The target was a transposase helix-turn-helix domain-containing protein from Clupeocephala.

Target sequence: MTLDEFETLLGRVEPLITRQDTKMRRAITARESLSLTLRFLATGETYKSLSFQYRIGATTVSDIVKHTCAALHQVLKDDFLKVRNP

Starting nanobody, numbered sequentially along the chain: EVQLLESGGGLVQAGDSLRLSCAASGRISDDYGMGWFRQAPGKEREFVAAIDLRLDVTYYADSVKGRFTISRDNAKNTVYLQMNSLKPEDTAIYYCAAARRWDFFLRNSEEGYDYWGQGTQVTVSS

Predicted structure:
């Protein structure tokens, strides 16, 4: 995935994850959430391995992957509907 | 403006089930999140469960995972908390909360929620 493709995807996914950046002070960002989730999907790494890589708890990784996958599914569903309805 | 009204609380025995309802008056859109919190006597209010209404994704406190289920009706105006295998430790006032715009990172924090109900008492006897 190119940097431009990642940035486009991030712009579509971010509104489904967060409403305000400042409320998460030292929390993982929407960008990092997408990066972590794409890595999980591409490699099949364990939640514990991702926990180490991103320096967050394994249960938080699980929640991030679940939420971000749901957001990705919504974005892809919207694209599919647009293509099939022209 | 949204107002929340909880119902379904009561006195039950350990091992019983209860279903709490939270009815929203006013407009709830898909970008809202809803949650349940509880406060036992002498303790701080704690997170129980949340649902992202846009993505239909749910989250639970570890102490209730596998026993409690948050869900919603088709009209998205009512959220439920199905509480199974109740324990005396579940005794608390249960509050419904709504977040005007969902923020995943605040899913389990009081500050992530803009509207609160008055609460409904759940008492679990041994």

All structures and outcomes described here were computed from a model's score of the interface, and none was measured.

Our model estimated that L55W boosted binding relative to the starting design. Position 55 lies in CDR2. The original leucine packed against His67, Ala70, Ala71 and Gln74 on a target helix; the tryptophan kept the two alanines and added Leu16, while its contacts with His67 and Gln74 were lost. Nearby, the binder's Arg54 gained a side-chain hydrogen bond to the backbone of target Leu16. A larger aromatic surface probably suited this largely nonpolar patch, although some neighboring contacts were lost. L55W was carried into the working design.

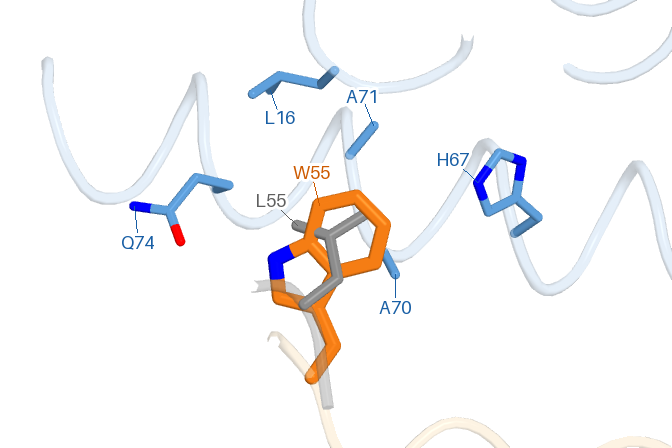
Close-up of L55W, with the old side chain in gray, the new one in orange and target residues Leu16, His67, Ala70, Ala71 and Gln74 in blue. Only one of the repeated predictions is pictured each time, with dashes for its possible hydrogen bonds; only those that persist from model to model count as bonds in the text.

For Y59F, predicted binding to the target was higher than for the working design. This CDR2 replacement removed only a hydroxyl group. The tyrosine had packed against target Asp63, and the phenylalanine packed against both Asp63 and His67. The binder's Asp52 and Trp55 also gained contact with His67, Asp52 through a hydrogen bond as well. The hydroxyl was apparently dispensable here, since the ring alone supported a fuller set of contacts. Y59F joined L55W in the working design.

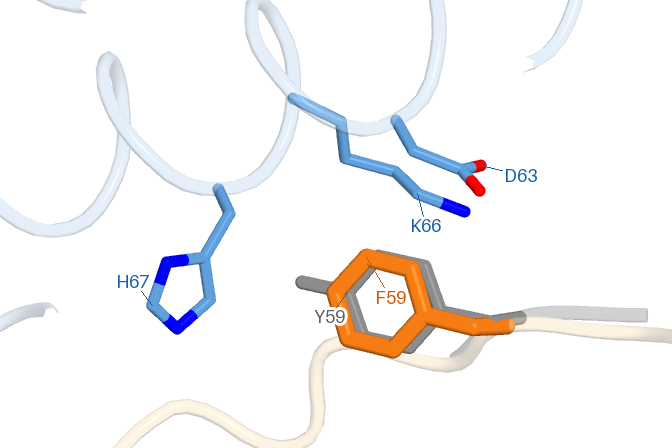
Close-up of Y59F, with target residues Asp63, Lys66 and His67.

Should the binder carry F105E, its affinity for the target was predicted to fall far below that of the working design. In CDR3, Phe105 had packed against Ile17, Thr18, Arg26, Ile28, Thr29 and Ala30 of the target. The glutamate held no lasting contact with the target, the modelled pose shifted, and Asp52 lost its contacts with His67. A likely reason is that a charged, non-aromatic side chain could not replace the ring among these partly nonpolar neighbors. Phe105 was retained.

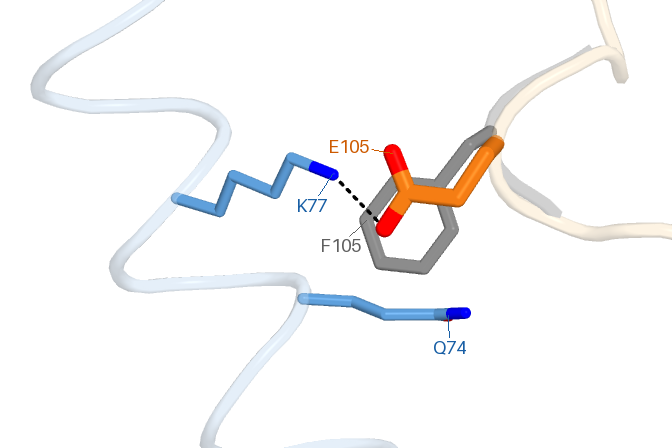
Close-up of F105E, with the old binder laid onto the new pose and target residues Gln74 and Lys77 drawn.

Our model estimated that D103A strongly diminished binding. Asp103, in CDR3, had formed a salt bridge with target Arg26 and hydrogen bonds to Thr18 and the backbone of Arg19. The model found no dependable placement for the alanine variant, so its new contacts could not be read. Alanine has neither the charge nor the hydrogen-bonding groups of aspartate, which plausibly accounts for the loss. The working design kept Asp103.

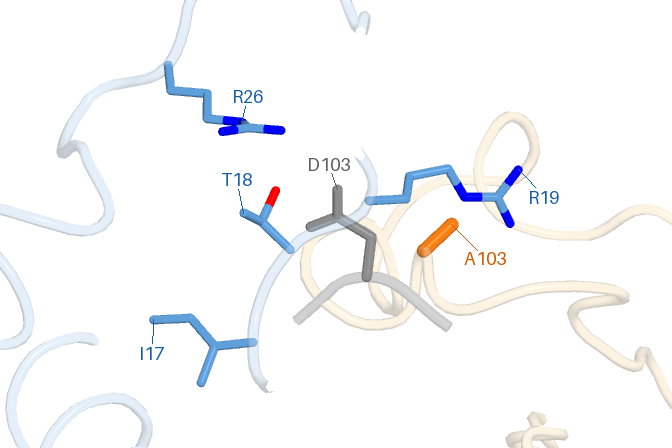
Close-up of D103A, with the variant laid onto the earlier design's pose and target residues Ile17, Thr18, Arg19 and Arg26 drawn.

For F59L, predicted binding to the target was much lower. Phe59 had packed against Asp63 and His67 on the target helix. Leucine is also nonpolar, but it is smaller and has no ring, and the variant was left without a reliable modelled pose. The result suggests that greasiness alone was not enough at this position and that the aromatic ring mattered. Phe59 stayed.

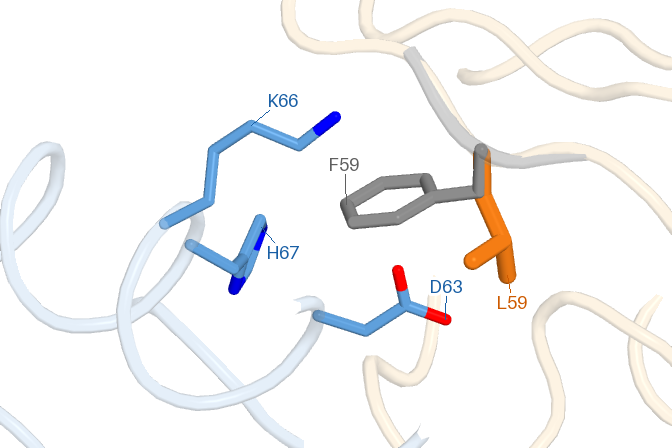
Close-up of F59L, with the variant laid onto the earlier design's pose and target residues Asp63, Lys66 and His67 drawn.

Should the binder carry F105Y, its affinity for the target was predicted to rise. The tyrosine still packed against Ile17, Arg26 and Ile28, gave up contacts with Thr18, Thr29 and Ala30, and formed a hydrogen bond with target Ser33. Elsewhere, the binder's Asp31 gained a salt bridge with Arg19, while Arg54 came close to that same arginine, a pairing of like charges. Asp103 lost its hydrogen bond to Thr18. Tyrosine probably helped by keeping an aromatic ring while adding a polar group that could reach Ser33. F105Y was carried forward with L55W and Y59F.

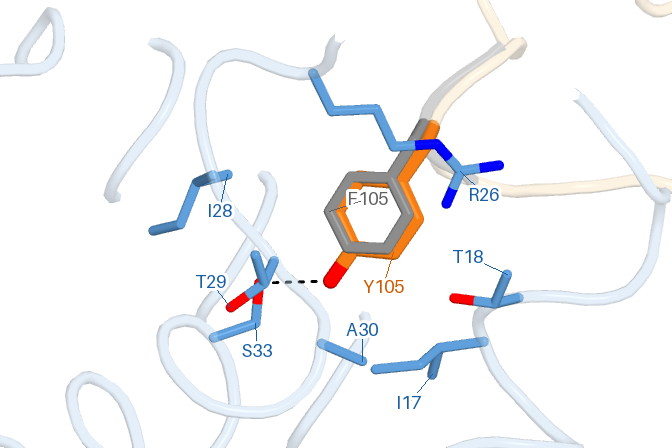
Close-up of F105Y, with target residues Ile17, Thr18, Arg26, Ile28, Thr29, Ala30 and Ser33.

Our model estimated that F104E greatly diminished binding. Phe104, the CDR3 neighbor of Tyr105, had packed against target Asp63, Ile64 and His67. With glutamate there, no trustworthy pose emerged. The replacement exchanged a nonpolar ring for a negative charge close to Asp63, which was probably unfavorable. Phe104 was kept.

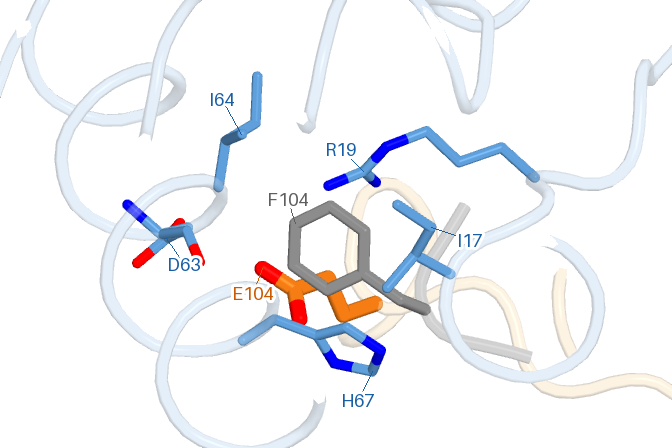
Close-up of F104E, with target residues Ile17, Arg19, Asp63, Ile64 and His67.

For F104W, predicted binding to the target was far lower. The tryptophan touched the same three target residues as the phenylalanine had: Asp63, Ile64 and His67. The differences lay elsewhere, where Asp31 lost its salt bridge with Arg19, Asp52 its packing on His67, and Arg54 its hydrogen bond to the backbone of Leu16. The larger ring system may have disturbed the surrounding fit, but the local contacts do not show this directly. The working design was unchanged.

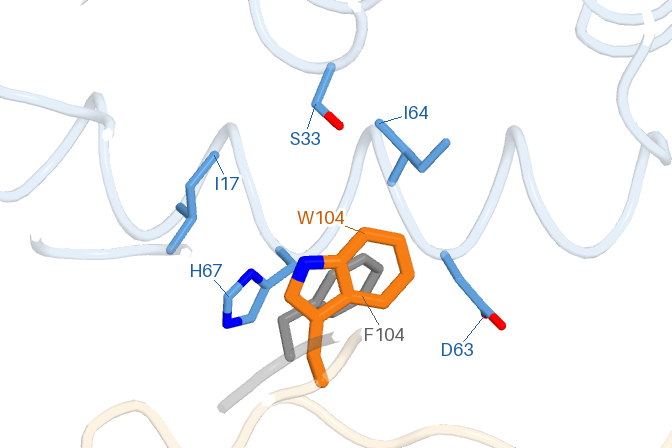
Close-up of F104W, with target residues Ile17, Ser33, Asp63, Ile64 and His67.

Should the binder carry D103E, its affinity for the target was predicted to fall steeply. In the current working design, Asp103 packed against Thr18 and Gln20, made hydrogen bonds to the backbone of Arg19 and Gln20, and formed a salt bridge with Arg26. Glutamate has the same charge on a longer side chain, yet the variant had no pose that could be trusted. Side-chain length therefore seemed to matter as well as charge. Asp103 remained.

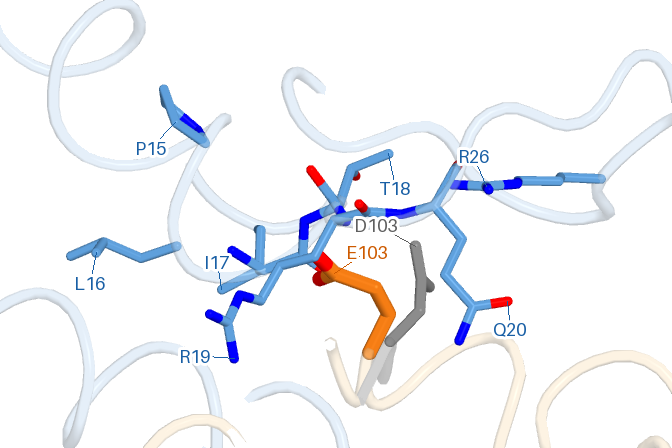
Close-up of D103E, with the variant laid onto the earlier design's pose and target residues Pro15, Leu16, Ile17, Thr18, Arg19, Gln20 and Arg26 drawn.

Our model estimated that D52S diminished binding. Asp52, in CDR2, had packed against target His67 and formed a hydrogen bond with it; the serine kept only marginal contact. Trp102 of the binder gained a hydrogen bond to His67, and Asp103 and Tyr105 gained bonds to Thr18 and the backbone of Ala30, but Asp31 lost its salt bridge with Arg19. The shorter, uncharged serine was probably a poorer partner for the histidine, and the new bonds did not make up for it. Asp52 was retained.

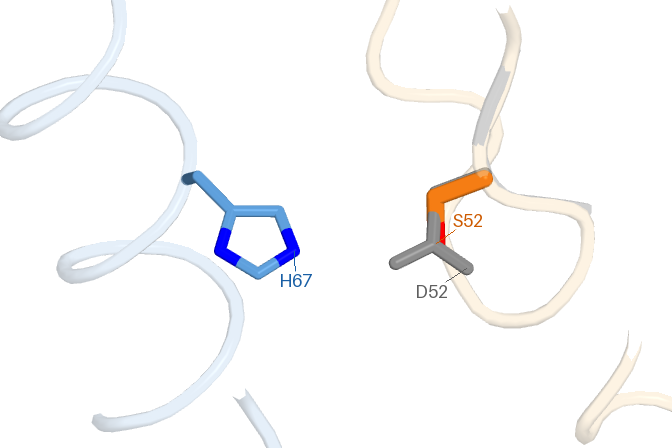
Close-up of D52S, with target residue His67.

For W55L, which reversed the earlier replacement at this position, predicted binding to the target was far lower. The leucine still packed against His67, Ala70, Ala71 and Gln74, but the tryptophan's hydrogen bond to Gln74 was gone. Arg54 also lost its bond to the backbone of Leu16, while Thr58, Asp103 and Tyr105 each gained one elsewhere. Leucine's smaller surface and inability to form a side-chain hydrogen bond offer a plausible explanation. Trp55 stayed in place.

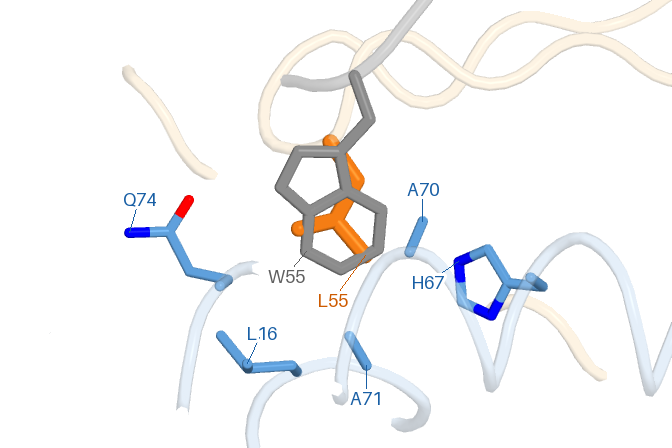
Close-up of W55L, with target residues Leu16, His67, Ala70, Ala71 and Gln74.

Should the binder carry R54Y, its affinity for the target was predicted to fall sharply. Arg54, in CDR2, had made a hydrogen bond to the backbone of Leu16 and packed on Arg19, despite the like charges. The tyrosine variant had no well-defined pose. Removing the positive charge near Arg19 might have been expected to help, so the contacts do not fully explain the loss; the different size and shape of tyrosine may have been involved. Arg54 was kept.

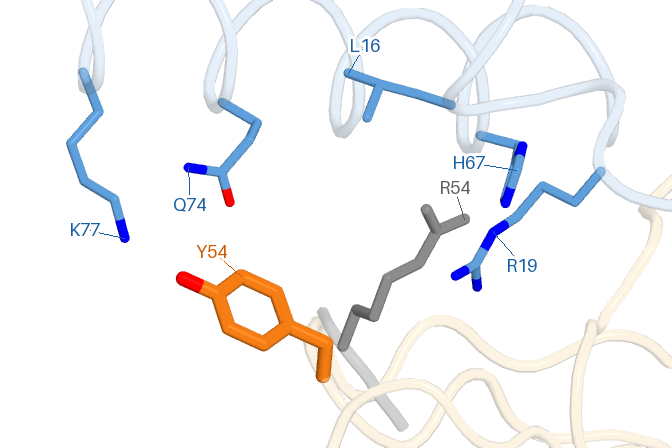
Close-up of R54Y, with the variant laid onto the earlier design's pose and target residues Leu16, Arg19, His67, Gln74 and Lys77 drawn.

Our model estimated that D103A, now tested alongside Tyr105, severely diminished binding. The aspartate's salt bridge with Arg26 and its bonds to the backbone of Arg19 and Gln20 were all at stake, and alanine could supply none of them. Again the model reached no firm pose. The likely reason was the same as before: loss of charge and hydrogen-bonding capacity. The working design did not change.

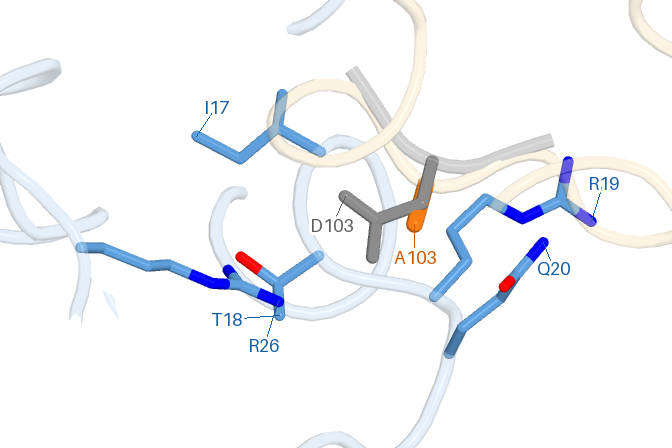
Close-up of D103A, with the variant laid onto the earlier design's pose and target residues Ile17, Thr18, Arg19, Gln20 and Arg26 drawn.

For D103S, predicted binding to the target was far lower. Serine can form hydrogen bonds, but here it made no stable contact with the target. Asp52 also lost its contacts with His67, and Trp55 its hydrogen bond to Gln74. A small polar group without a negative charge was apparently no substitute opposite Arg26. Asp103 remained.

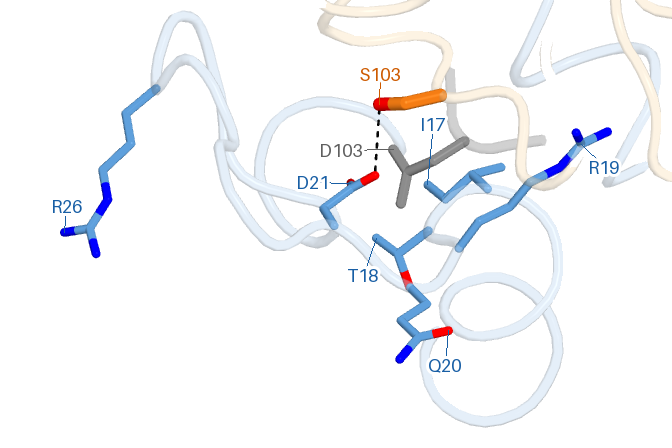
Close-up of D103S, with target residues Ile17, Thr18, Arg19, Gln20, Asp21 and Arg26.

Should the binder carry D52N, its affinity for the target was predicted to fall by a wide margin. Asparagine is close to aspartate in size but uncharged, and it had little remaining contact with His67. Arg54 lost its bond to the backbone of Leu16 and its packing on Arg19, and Asp103 lost its bond to the backbone of Arg19. The missing negative charge was a probable factor, though the contacts do not explain why this variant fared worse against the working design than D52S had. Asp52 was retained.

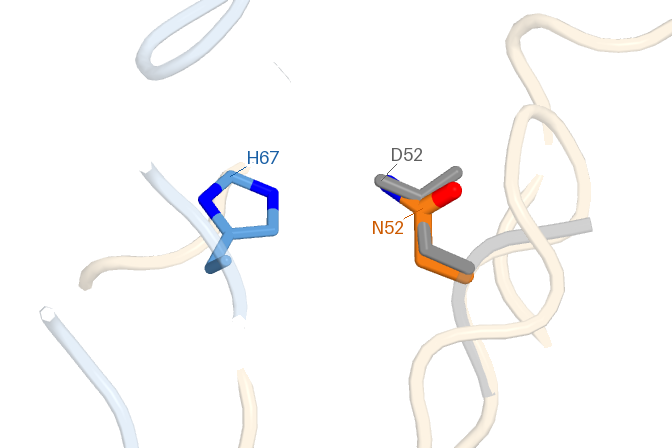
Close-up of D52N, with target residue His67.

Our model estimated that F104S markedly diminished binding. The phenylalanine's packing against Asp63, Ile64 and His67 was replaced by a small polar side chain, and no reliable pose resulted. Serine probably offered too little nonpolar surface to fill the space. Phe104 stayed.

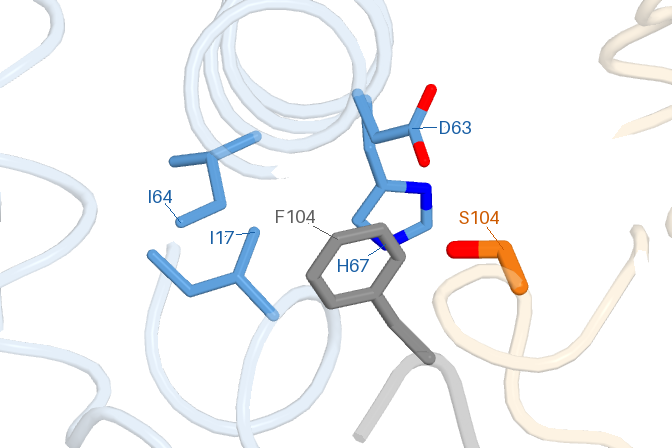
Close-up of F104S, with target residues Ile17, Asp63, Ile64 and His67.

For F59D, predicted binding to the target was far lower. Phe59 had packed against Asp63, Lys66 and His67. Aspartate removed the ring and brought a negative charge near Asp63, a likely source of repulsion that the nearby Lys66 evidently did not offset. The variant had no dependable pose, and Phe59 was kept.

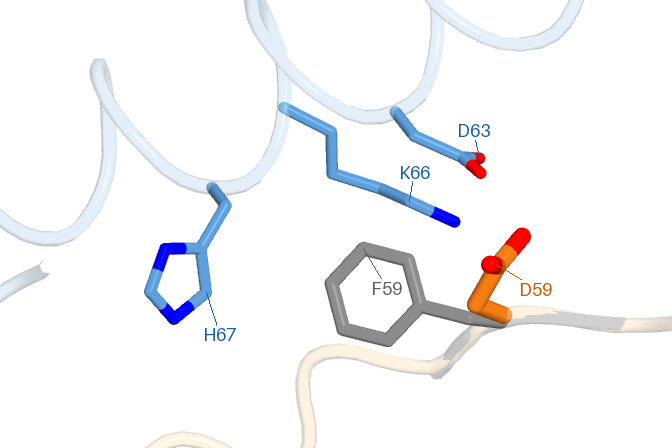
Close-up of F59D, with the variant laid onto the earlier design's pose and target residues Asp63, Lys66 and His67 drawn.

The best design overall carried L55W/Y59F/F105Y, and its predicted binding was far better than that of the starting nanobody.

Final nanobody: EVQLLESGGGLVQAGDSLRLSCAASGRISDDYGMGWFRQAPGKEREFVAAIDLRWDVTFYADSVKGRFTISRDNAKNTVYLQMNSLKPEDTAIYYCAAARRWDFYLRNSEEGYDYWGQGTQVTVSS

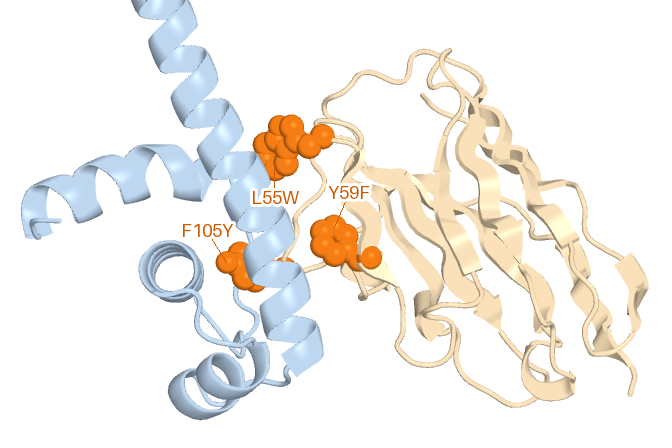
The whole final complex, with the target in pale blue, the binder in pale orange and the side chains that differ from the start as orange spheres.

The predictions favor a binder that meets this target with aromatic side chains in CDR2 and CDR3, framed by a few well-placed charges. Position 55 favored tryptophan over leucine in both directions of exchange, against the helix surface around Ala70 and Ala71. Position 59 favored phenylalanine, with tyrosine somewhat behind and leucine and aspartate far behind. Position 104 favored phenylalanine specifically: glutamate and serine were poor, and so was the larger tryptophan. Position 105 favored an aromatic ring, preferably tyrosine, which could also bond to Ser33; glutamate was strongly disfavored.

Among the polar positions, 103 favored aspartate, facing Arg26 and the backbone of Arg19 and Gln20. Alanine, serine and even glutamate were all much worse, so both charge and length appear to count. Position 52 favored aspartate beside His67 over serine or asparagine. Position 54 favored arginine over tyrosine, but that rests on a single replacement with no clear explanation. The modelled salt bridges from Asp31 to Arg19 and from Arg107 to Asp63 may also contribute, although neither binder residue was varied. The predictions advise against placing negative charge at 59, 104 or 105, and against trimming the aromatic side chains at 55, 59 and 104.